The target is the bacterial large ribosomal subunit protein bL12: MADLKKFAEELVNLTVKEVNELAKILKEEYGIEPAAAAVAVAAPAAADAAPAAAEKTSFDVILKNAGGQKLQIVKLVKDLTGLGLKEAKAVVDAAPGPVKEGVSKEEAENIKKTLEESGAEVELK

The starting binder is a nanobody, numbered sequentially along its chain: QVQLVESGGGSVQPGESLRLSCQASGRLSDFSAMAWYRQAPGKQRELVARISRYGYTYYGDSAWGRFTISRDNTRNTVYLQMTSLNVEDTAVYYCNGERYVSPDSLDLIEYWGRGTQVTVSS

Here is the predicted structure of the unmutated complex.
Amino acid sequence: MADLKKFAEELVNLTVKEVNELAKILKEEYGIEPAAAAVAVAAPAAADAAPAAAEKTSFDVILKNAGGQKLQIVKLVKDLTGLGLKEAKAVVDAAPGPVKEGVSKEEAENIKKTLEESGAEVELK
Amino acid sequence: QVQLVESGGGSVQPGESLRLSCQASGRLSDFSAMAWYRQAPGKQRELVARISRYGYTYYGDSAWGRFTISRDNTRNTVYLQMTSLNVEDTAVYYCNGERYVSPDSLDLIEYWGRGTQVTVSS
Repeated sequence: MADLKKFAEELVNLTVKEVNELAKILKEEYGIEPAAAAVAVAAPAAADAAPAAAEKTSFDVILKNAGGQKLQIVKLVKDLTGLGLKEAKAVVDAAPGPVKEGVSKEEAENIKKTLEESGAEVELK
Repeated sequence: QVQLVESGGGSVQPGESLRLSCQASGRLSDFSAMAWYRQAPGKQRELVARISRYGYTYYGDSAWGRFTISRDNTRNTVYLQMTSLNVEDTAVYYCNGERYVSPDSLDLIEYWGRGTQVTVSS
């Protein structure tokens, strides 16, 4: 069995200086570009996300405003989430608010583009 | 004259897997969404999974993490892959399809198959 517990203990004991050097090595050797906040684990609360830490890999798609084609936006939200009609309408009526949470960058951008093409105002967070 | 025909049901032991199929008589693209529902004895029919015409999925609480819905538009077939089955998954599983009444309406017409029995017992 790999000794993952020992490895984890070594990681949490790194100094800020050592963490910065590790981040540089990751960037230079593996092409990974973490944000300092994500690497430093200075974020509140749920800092123990997967090792994909430095660059944001999970996005929330926020519907800011349905625009002038609300009926079409309800249909699109249903199509883009798999929700039932009642639930999709509730999401649109609750704008501003999330349409979908915890999706990849590529998926979030596709959803945003599709909604914006029908006149909605959308933000990724 | 839309018909949905389920198949692949049967009896399995706990921990085993089963794949359900739903064959549509029309094009899957004519539906805004396809879904699997189930009804256990003495319980209300509940959503298991839904897949939109764009391929986005939603799972009910009982299916999350264990079941996968998928679609094959060239075969006009929707699948439900069920893994880690337990006795509480025993139910009749129904295929469902939805269409909008018109482009200018949010009203839906729903189509249902006859159901296929899944029994999980040791």

Nothing here is measured in a lab; every structure and outcome is computed.

## Variant 1: S52L+T57Y+Y100E

In the binder's CDR2, Ser52 hydrogen-bonds to the backbone of target Asp79, and Thr57 grazes target Thr81. In CDR3, Tyr100 rests against target Lys75. The set is predicted to hurt binding badly, and no reliable pose emerges. Losing the serine hydroxyl or the tyrosine ring could be responsible, but simultaneous substitutions cannot be judged separately.

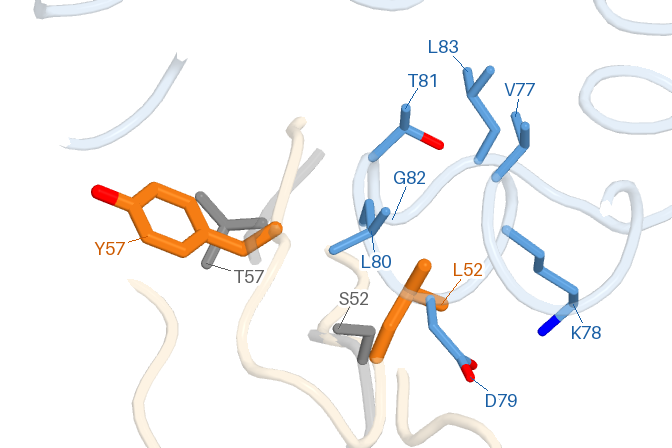
S52L and T57Y overlaid on the earlier pose near target Asp79 and Thr81, with old side chains gray, new ones orange and target residues blue. The close-ups each come from a single predicted structure, whose polar contacts are dashed; the text goes by what most predictions agree on, which may be fewer bonds.

## Variant 2: S52G+Y56E+Y58W+L106F

Besides Ser52, this changes Tyr56, which lies against target Leu80, Thr81 and Glu107, and Tyr58, which covers target Gly82 and Leu83. CDR3's Leu106 nestles among target Leu71, Val74, Lys75 and Leu85. Predicted affinity is much lower, and the placement is uncertain. One plausible cost is repulsion between the new Glu56 and target Glu107.

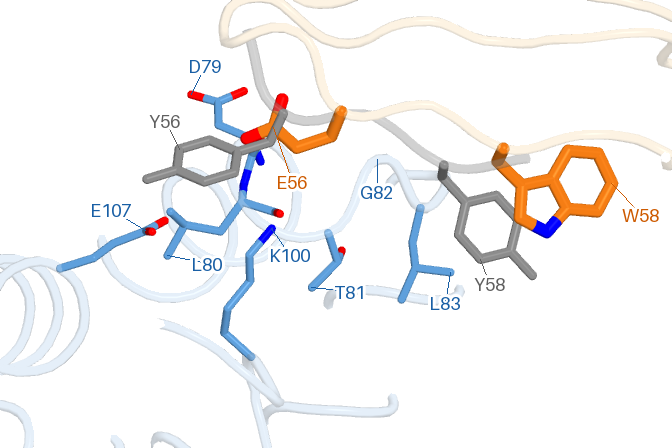
Y56E and Y58W near target Leu80, Leu83 and Glu107.

## Variant 3: S32A+P103K+L106F

Ser32 in CDR1 brushes target Lys78 and Asp79, Pro103 in CDR3 makes a backbone hydrogen bond to target Lys75, and Leu106 occupies its greasy patch. Computed binding is weaker, without a trustworthy pose. Replacing proline may loosen the loop while bringing a positive charge toward Lys75.

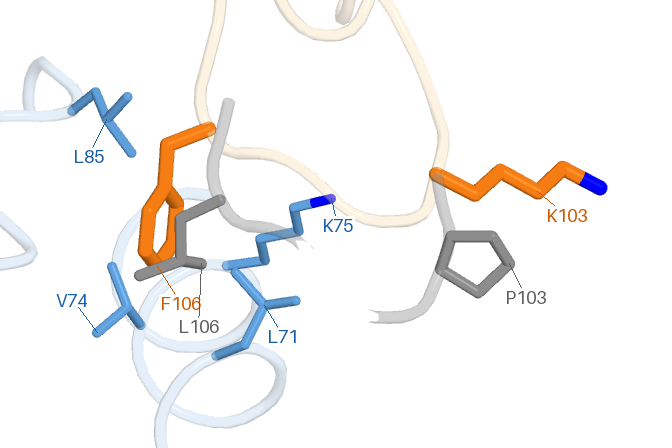
L106F and P103K near target Leu71, Val74, Lys75 and Leu85.

## Variant 4: A33E+Y54Q+T57N

Ala33 in CDR1 and Thr57 only skim target Lys78 and Thr81, respectively, while CDR2's Tyr54 leans on target Asp79 and Leu80. This binder is predicted to engage far less tightly than the working design. It finds no convincing pose, and the old contacts do not explain so large a loss.

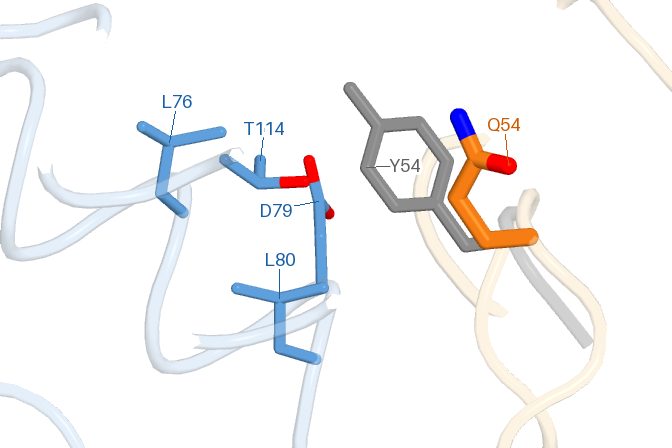
Y54Q overlaid on the earlier pose near target Asp79 and Leu80.

## Variant 5: S52M+Y100N+L106F

Ser52 bonds to target Asp79, while Tyr100 and Leu106 both touch target Lys75. These substitutions render the modelled binder much less sticky, with no dependable pose. Methionine cannot replace the serine's hydrogen bond, and asparagine offers little surface for packing, so both loops may suffer.

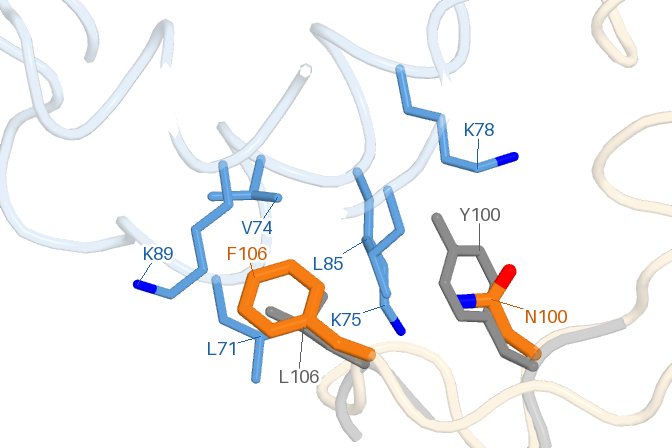
L106F and Y100N overlaid on the earlier pose near target Lys75 and Leu85.

## Variant 6: S32L+Y100M+D104L

Ser32 sits at the interface's rim, as does CDR3's Asp104, which grazes target Leu71 and Lys75. Tyr100 lies along that lysine. These changes should make binding far weaker, and the pose is unresolved. Flexible methionine may be a poor substitute for a flat ring.

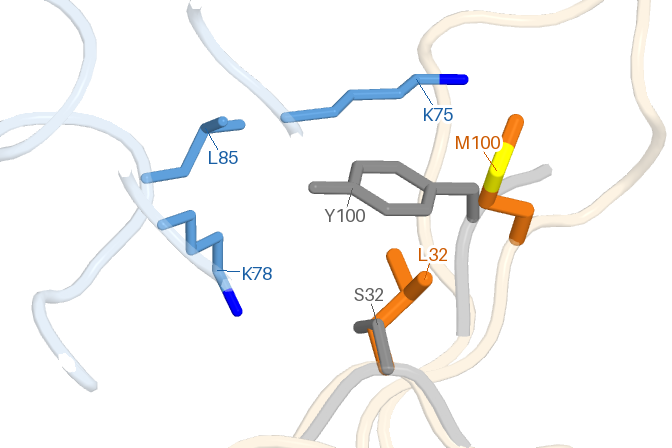
Y100M and S32L overlaid on the earlier pose near target Lys75 and Lys78.

## Variant 7: R50V+Y56F+Y100I

Arg50 in CDR2 hydrogen-bonds to the backbone of target Gly82 and touches target Leu83. Tyr56 and Tyr100 pack against target Leu80 and Lys75, respectively. The set seems to hurt predicted binding severely, leaving no credible pose. Valine has neither arginine's reach nor its hydrogen-bond donors, which may matter here.

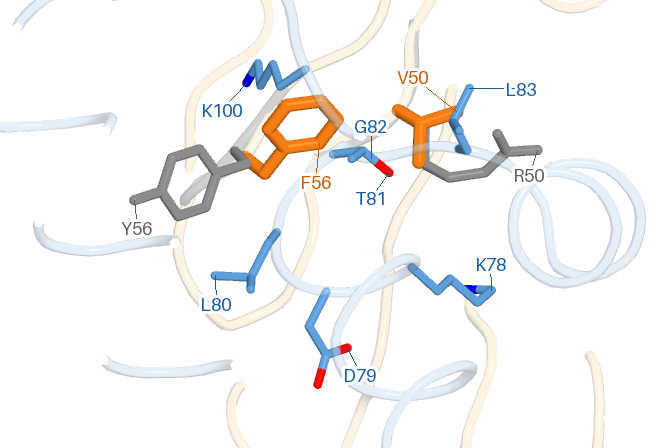
Y56F and R50V overlaid on the earlier pose near target Leu80, Gly82 and Leu83.

## Variant 8: Y54L+Y58F+D104E

Tyr54 contacts target Asp79 and Leu80, Tyr58 covers target Gly82 and Leu83, and Asp104 is peripheral. Predicted affinity is higher, and this becomes the working design.

Leu54 keeps only the Asp79 contact, Phe58 packs as tyrosine did, and Glu104 stays peripheral. The unchanged Tyr56 gains a contact with target Lys100 and a hydrogen bond to target Glu107. The benefit may therefore be indirect, through a resettling of CDR2.

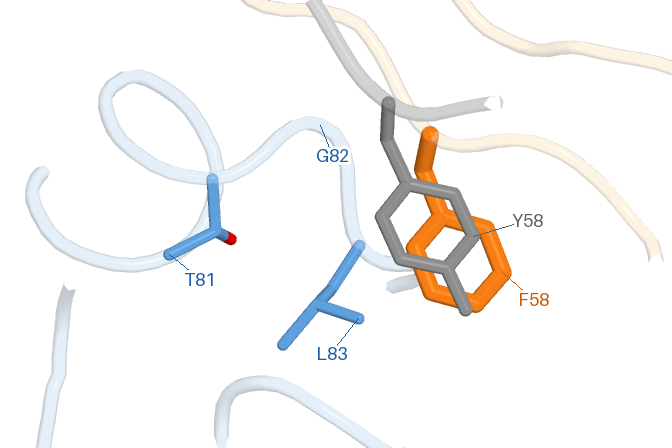
Y58F beside target Thr81, Gly82 and Leu83.

## Variant 9: L54M+Y56R+F58Y+L106F

Leu54 touches target Asp79, Tyr56 bonds to target Glu107, and Phe58 covers target Leu83. Leu106 now also reaches target Lys89. Computed binding is much weaker, with no reliable placement. Arginine could in principle pair with Glu107, but L106F has accompanied a loss each time so far, suggesting that a ring fits that patch poorly.

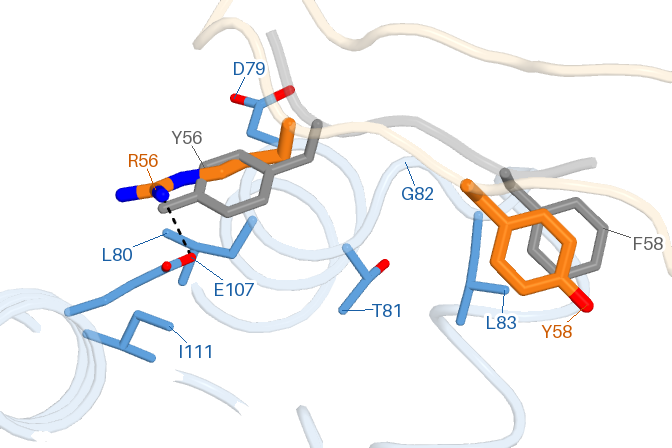
Y56R and F58Y near target Leu80, Leu83 and Glu107.

## Variant 10: R50I+Y100H+L106M

Arg50 holds the backbone of target Gly82, while Tyr100 and Leu106 flank target Lys75. This binder is expected to engage far less tightly than the working design, and its pose is uncertain. Isoleucine cannot make the Gly82 bond, and the smaller, more polar histidine may pack less well than tyrosine.

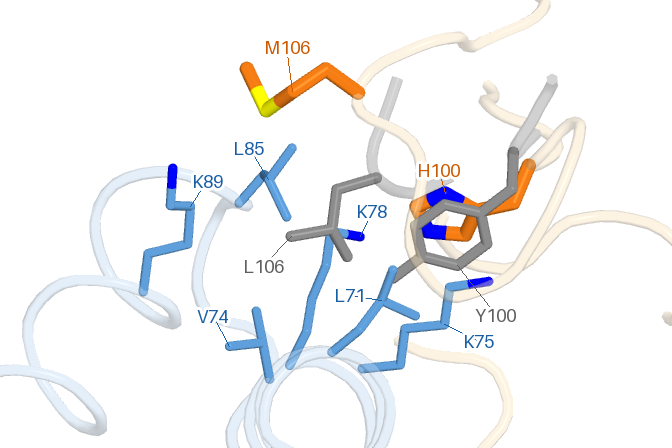
L106M and Y100H overlaid on the earlier pose near target Val74, Lys75 and Leu85.

## Variant 11: R53T+Y56K+Y100F

Arg53 in CDR2 forms a salt bridge with target Asp79. Tyr56 spans target Leu80, Thr81, Lys100 and Glu107, and Tyr100 meets target Lys75. The substitutions render the modelled binder less sticky.

Thr53 hardly reaches Asp79. Lys56 loses Lys100 but forms a salt bridge with Glu107, Phe100 adds target Leu85, and Ser32 gains a hydrogen bond to target Lys78. The weakened hold on Asp79 may outweigh these gains.

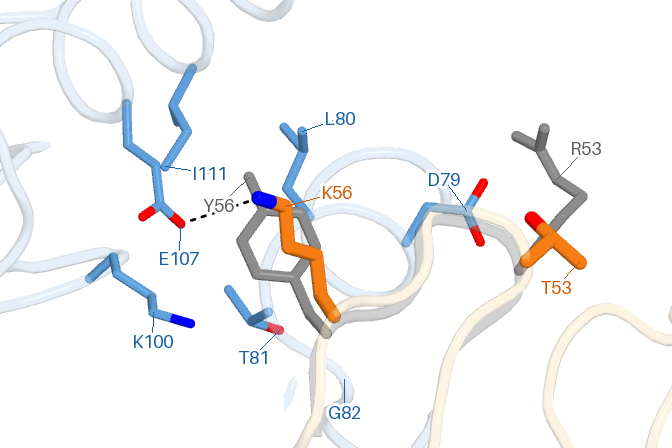
Y56K and R53T near target Asp79, Leu80 and Glu107.

## Variant 12: R50K+Y56K+Y100A+S102N

Arg50 and Tyr56 bond to target Gly82 and Glu107, respectively. Tyr100 packs against target Lys75, which CDR3's Ser102 just brushes. The changes should make binding far weaker, and no convincing pose appears. Lys56 was compatible with a defined pose in variant 11, so suspicion falls more on losing arginine's bonding geometry or the ring at 100.

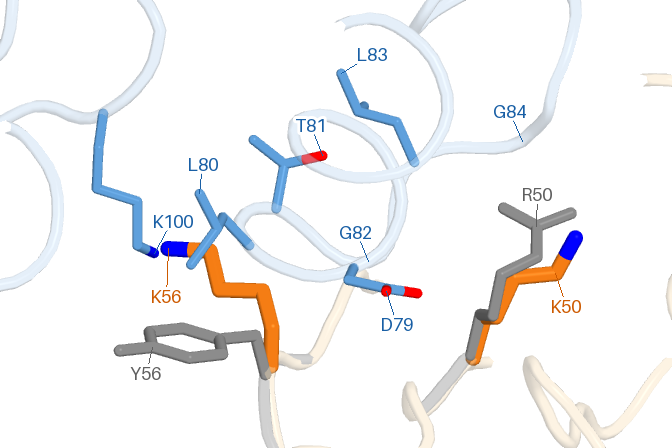
Y56K and R50K overlaid on the earlier pose near target Leu80, Gly82 and Leu83.

## Variant 13: E98K+P103S+L106F

Glu98 in CDR3 forms a salt bridge with target Lys78, while Pro103 and Leu106 contact target Lys75. The set is predicted to hurt binding greatly, with no trustworthy pose. Reversing the charge at 98 probably turns attraction into repulsion, though its companion substitutions are suspects too.

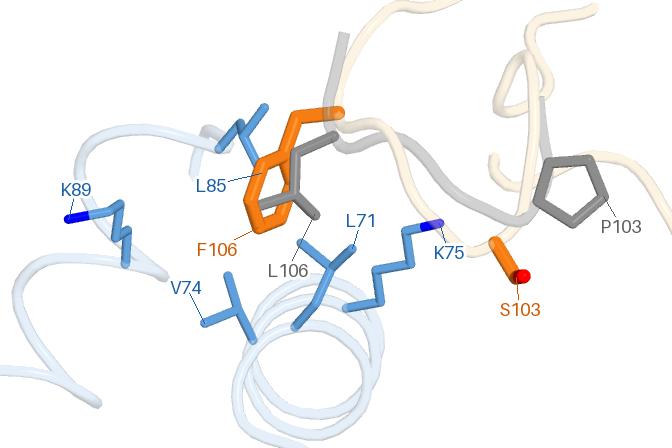
L106F and P103S near target Leu71, Lys75 and Leu85.

## Variant 14: L54S+Y100W+L106I

Leu54 rests on target Asp79, Tyr100 on target Lys75, and Leu106 on the patch around target Val74 and Leu85. Predicted affinity is higher, so these substitutions join the working design.

Ser54 hydrogen-bonds to Asp79 through both backbone and side chain. Trp100 spreads across target Lys75, Lys78 and Leu85, while Ile106 keeps the patch except Val74. Ser52 gains another bond to Asp79, and Arg53 trades its salt bridge for a backbone hydrogen bond. Against this, Tyr56 loses target Thr81, and Arg50 approaches the like-charged Lys78. The likely gains are a polar network around the aspartate and a broad ring against the lysines' hydrocarbon stems.

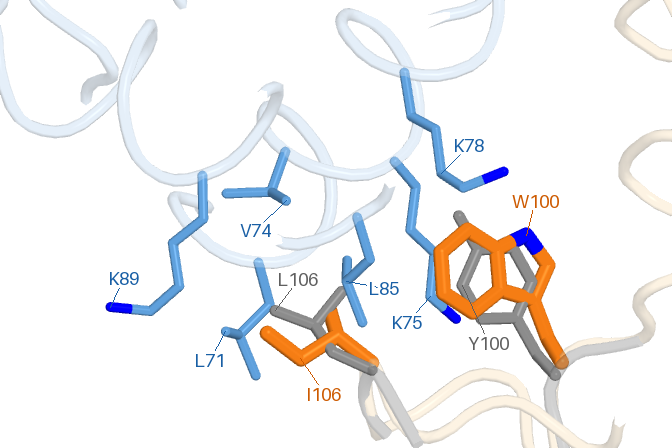
L106I and Y100W near target Lys75, Lys78 and Leu85, with the old binder overlaid on the new pose.

## Variant 15: S52E+Y56N+P103Q

Ser52 now bonds to both the backbone and side chain of target Asp79. Tyr56 touches target Leu80 and Glu107, and Pro103 bonds to target Lys75. Computed binding is much weaker, and the placement is unreliable. Glutamate at 52 would likely crowd and repel Asp79.

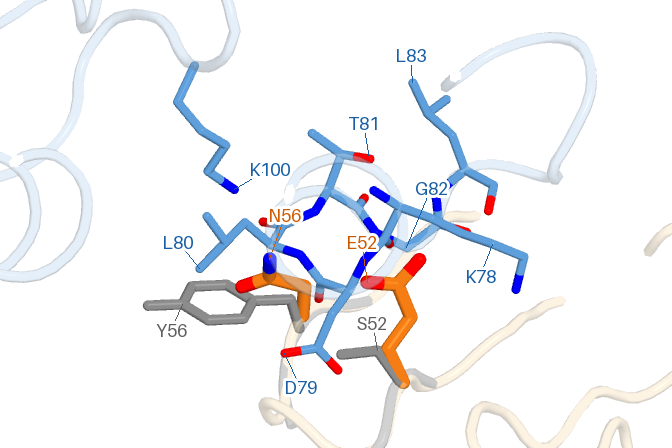
Y56N and S52E overlaid on the earlier pose near target Asp79 and Leu80.

## Variant 16: W100E+E104Y+I106H

Trp100 and Ile106 both pack against target Lys75 and Leu85, with Glu104 at the edge. This binder is predicted to engage far less tightly than the working design, without a credible pose. As in variant 1, glutamate near the lysines brings no rescue, suggesting that this surface needs nonpolar cover more than extra charge.

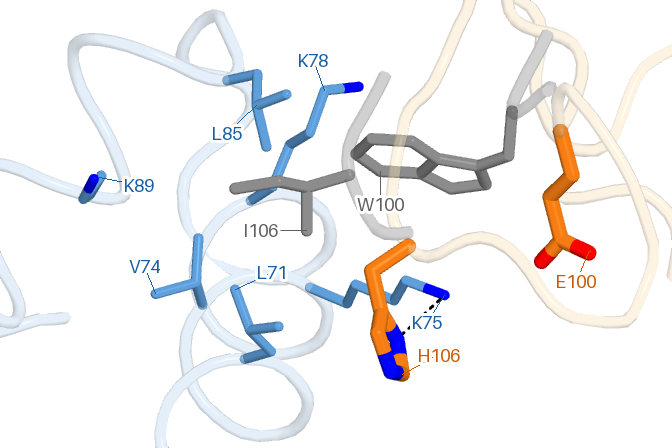
I106H and W100E near target Lys75, Lys78 and Leu85.

## Variant 17: R53Q+Y56V+F58Y+E110Y

Arg53 bonds to target Asp79 through its backbone, Tyr56 touches target Leu80 and Glu107, and Phe58 covers target Gly82 and Leu83. CDR3's Glu110 makes no lasting contact. The substitutions render the modelled binder stickier and are carried forward.

Gln53 keeps the backbone bond, Val56 packs against target Leu80 and Thr81, and Tyr58 retains phenylalanine's contacts. Tyr110 stays clear of the target. Ser54 adds a bond to the backbone of Asp79, and Ile106 reaches target Val74. Compact valine may let the loops seat more closely, although its contribution is not isolated.

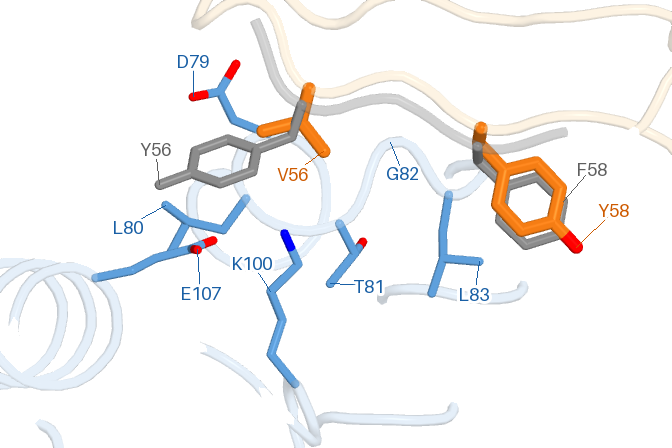
Y56V and F58Y near target Leu80, Thr81, Gly82 and Leu83.

## What the predictions favor

Variant 17 is the best design overall, with a confidently modelled interface and far better predicted binding than the start: QVQLVESGGGSVQPGESLRLSCQASGRLSDFSAMAWYRQAPGKQRELVARISQSGVTYYGDSAWGRFTISRDNTRNTVYLQMTSLNVEDTAVYYCNGERWVSPESIDLIYYWGRGTQVTVSS

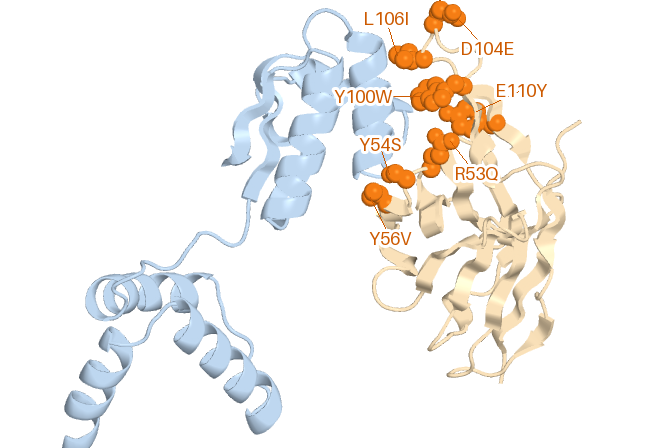
The whole final complex, with the target pale blue, the binder pale orange and side chains that differ from the start as orange spheres.

In CDR2, the predictions favor small hydroxyl side chains at 52 and 54 around target Asp79, supported by the backbone at 53. They favor Arg50 for the backbone of target Gly82, a compact nonpolar residue at 56 against target Leu80 and Thr81, and tyrosine or phenylalanine at 58 over target Leu83.

In CDR3, they favor Glu98 paired with target Lys78 and a large aromatic at 100 across target Lys75, Lys78 and Leu85. The backbone of Ser102, Pro103 and Ser105 bonds to Lys75. Branched aliphatic residues at 106 and 108 cover Leu85, with 106 also reaching target Leu71 and Val74.

The predictions argue against replacing Arg50, Ser52 or Pro103, reversing the charge at 98, removing the ring at 100, or putting a ring at 106. Because every variant combines substitutions, these preferences remain inferences rather than isolated effects.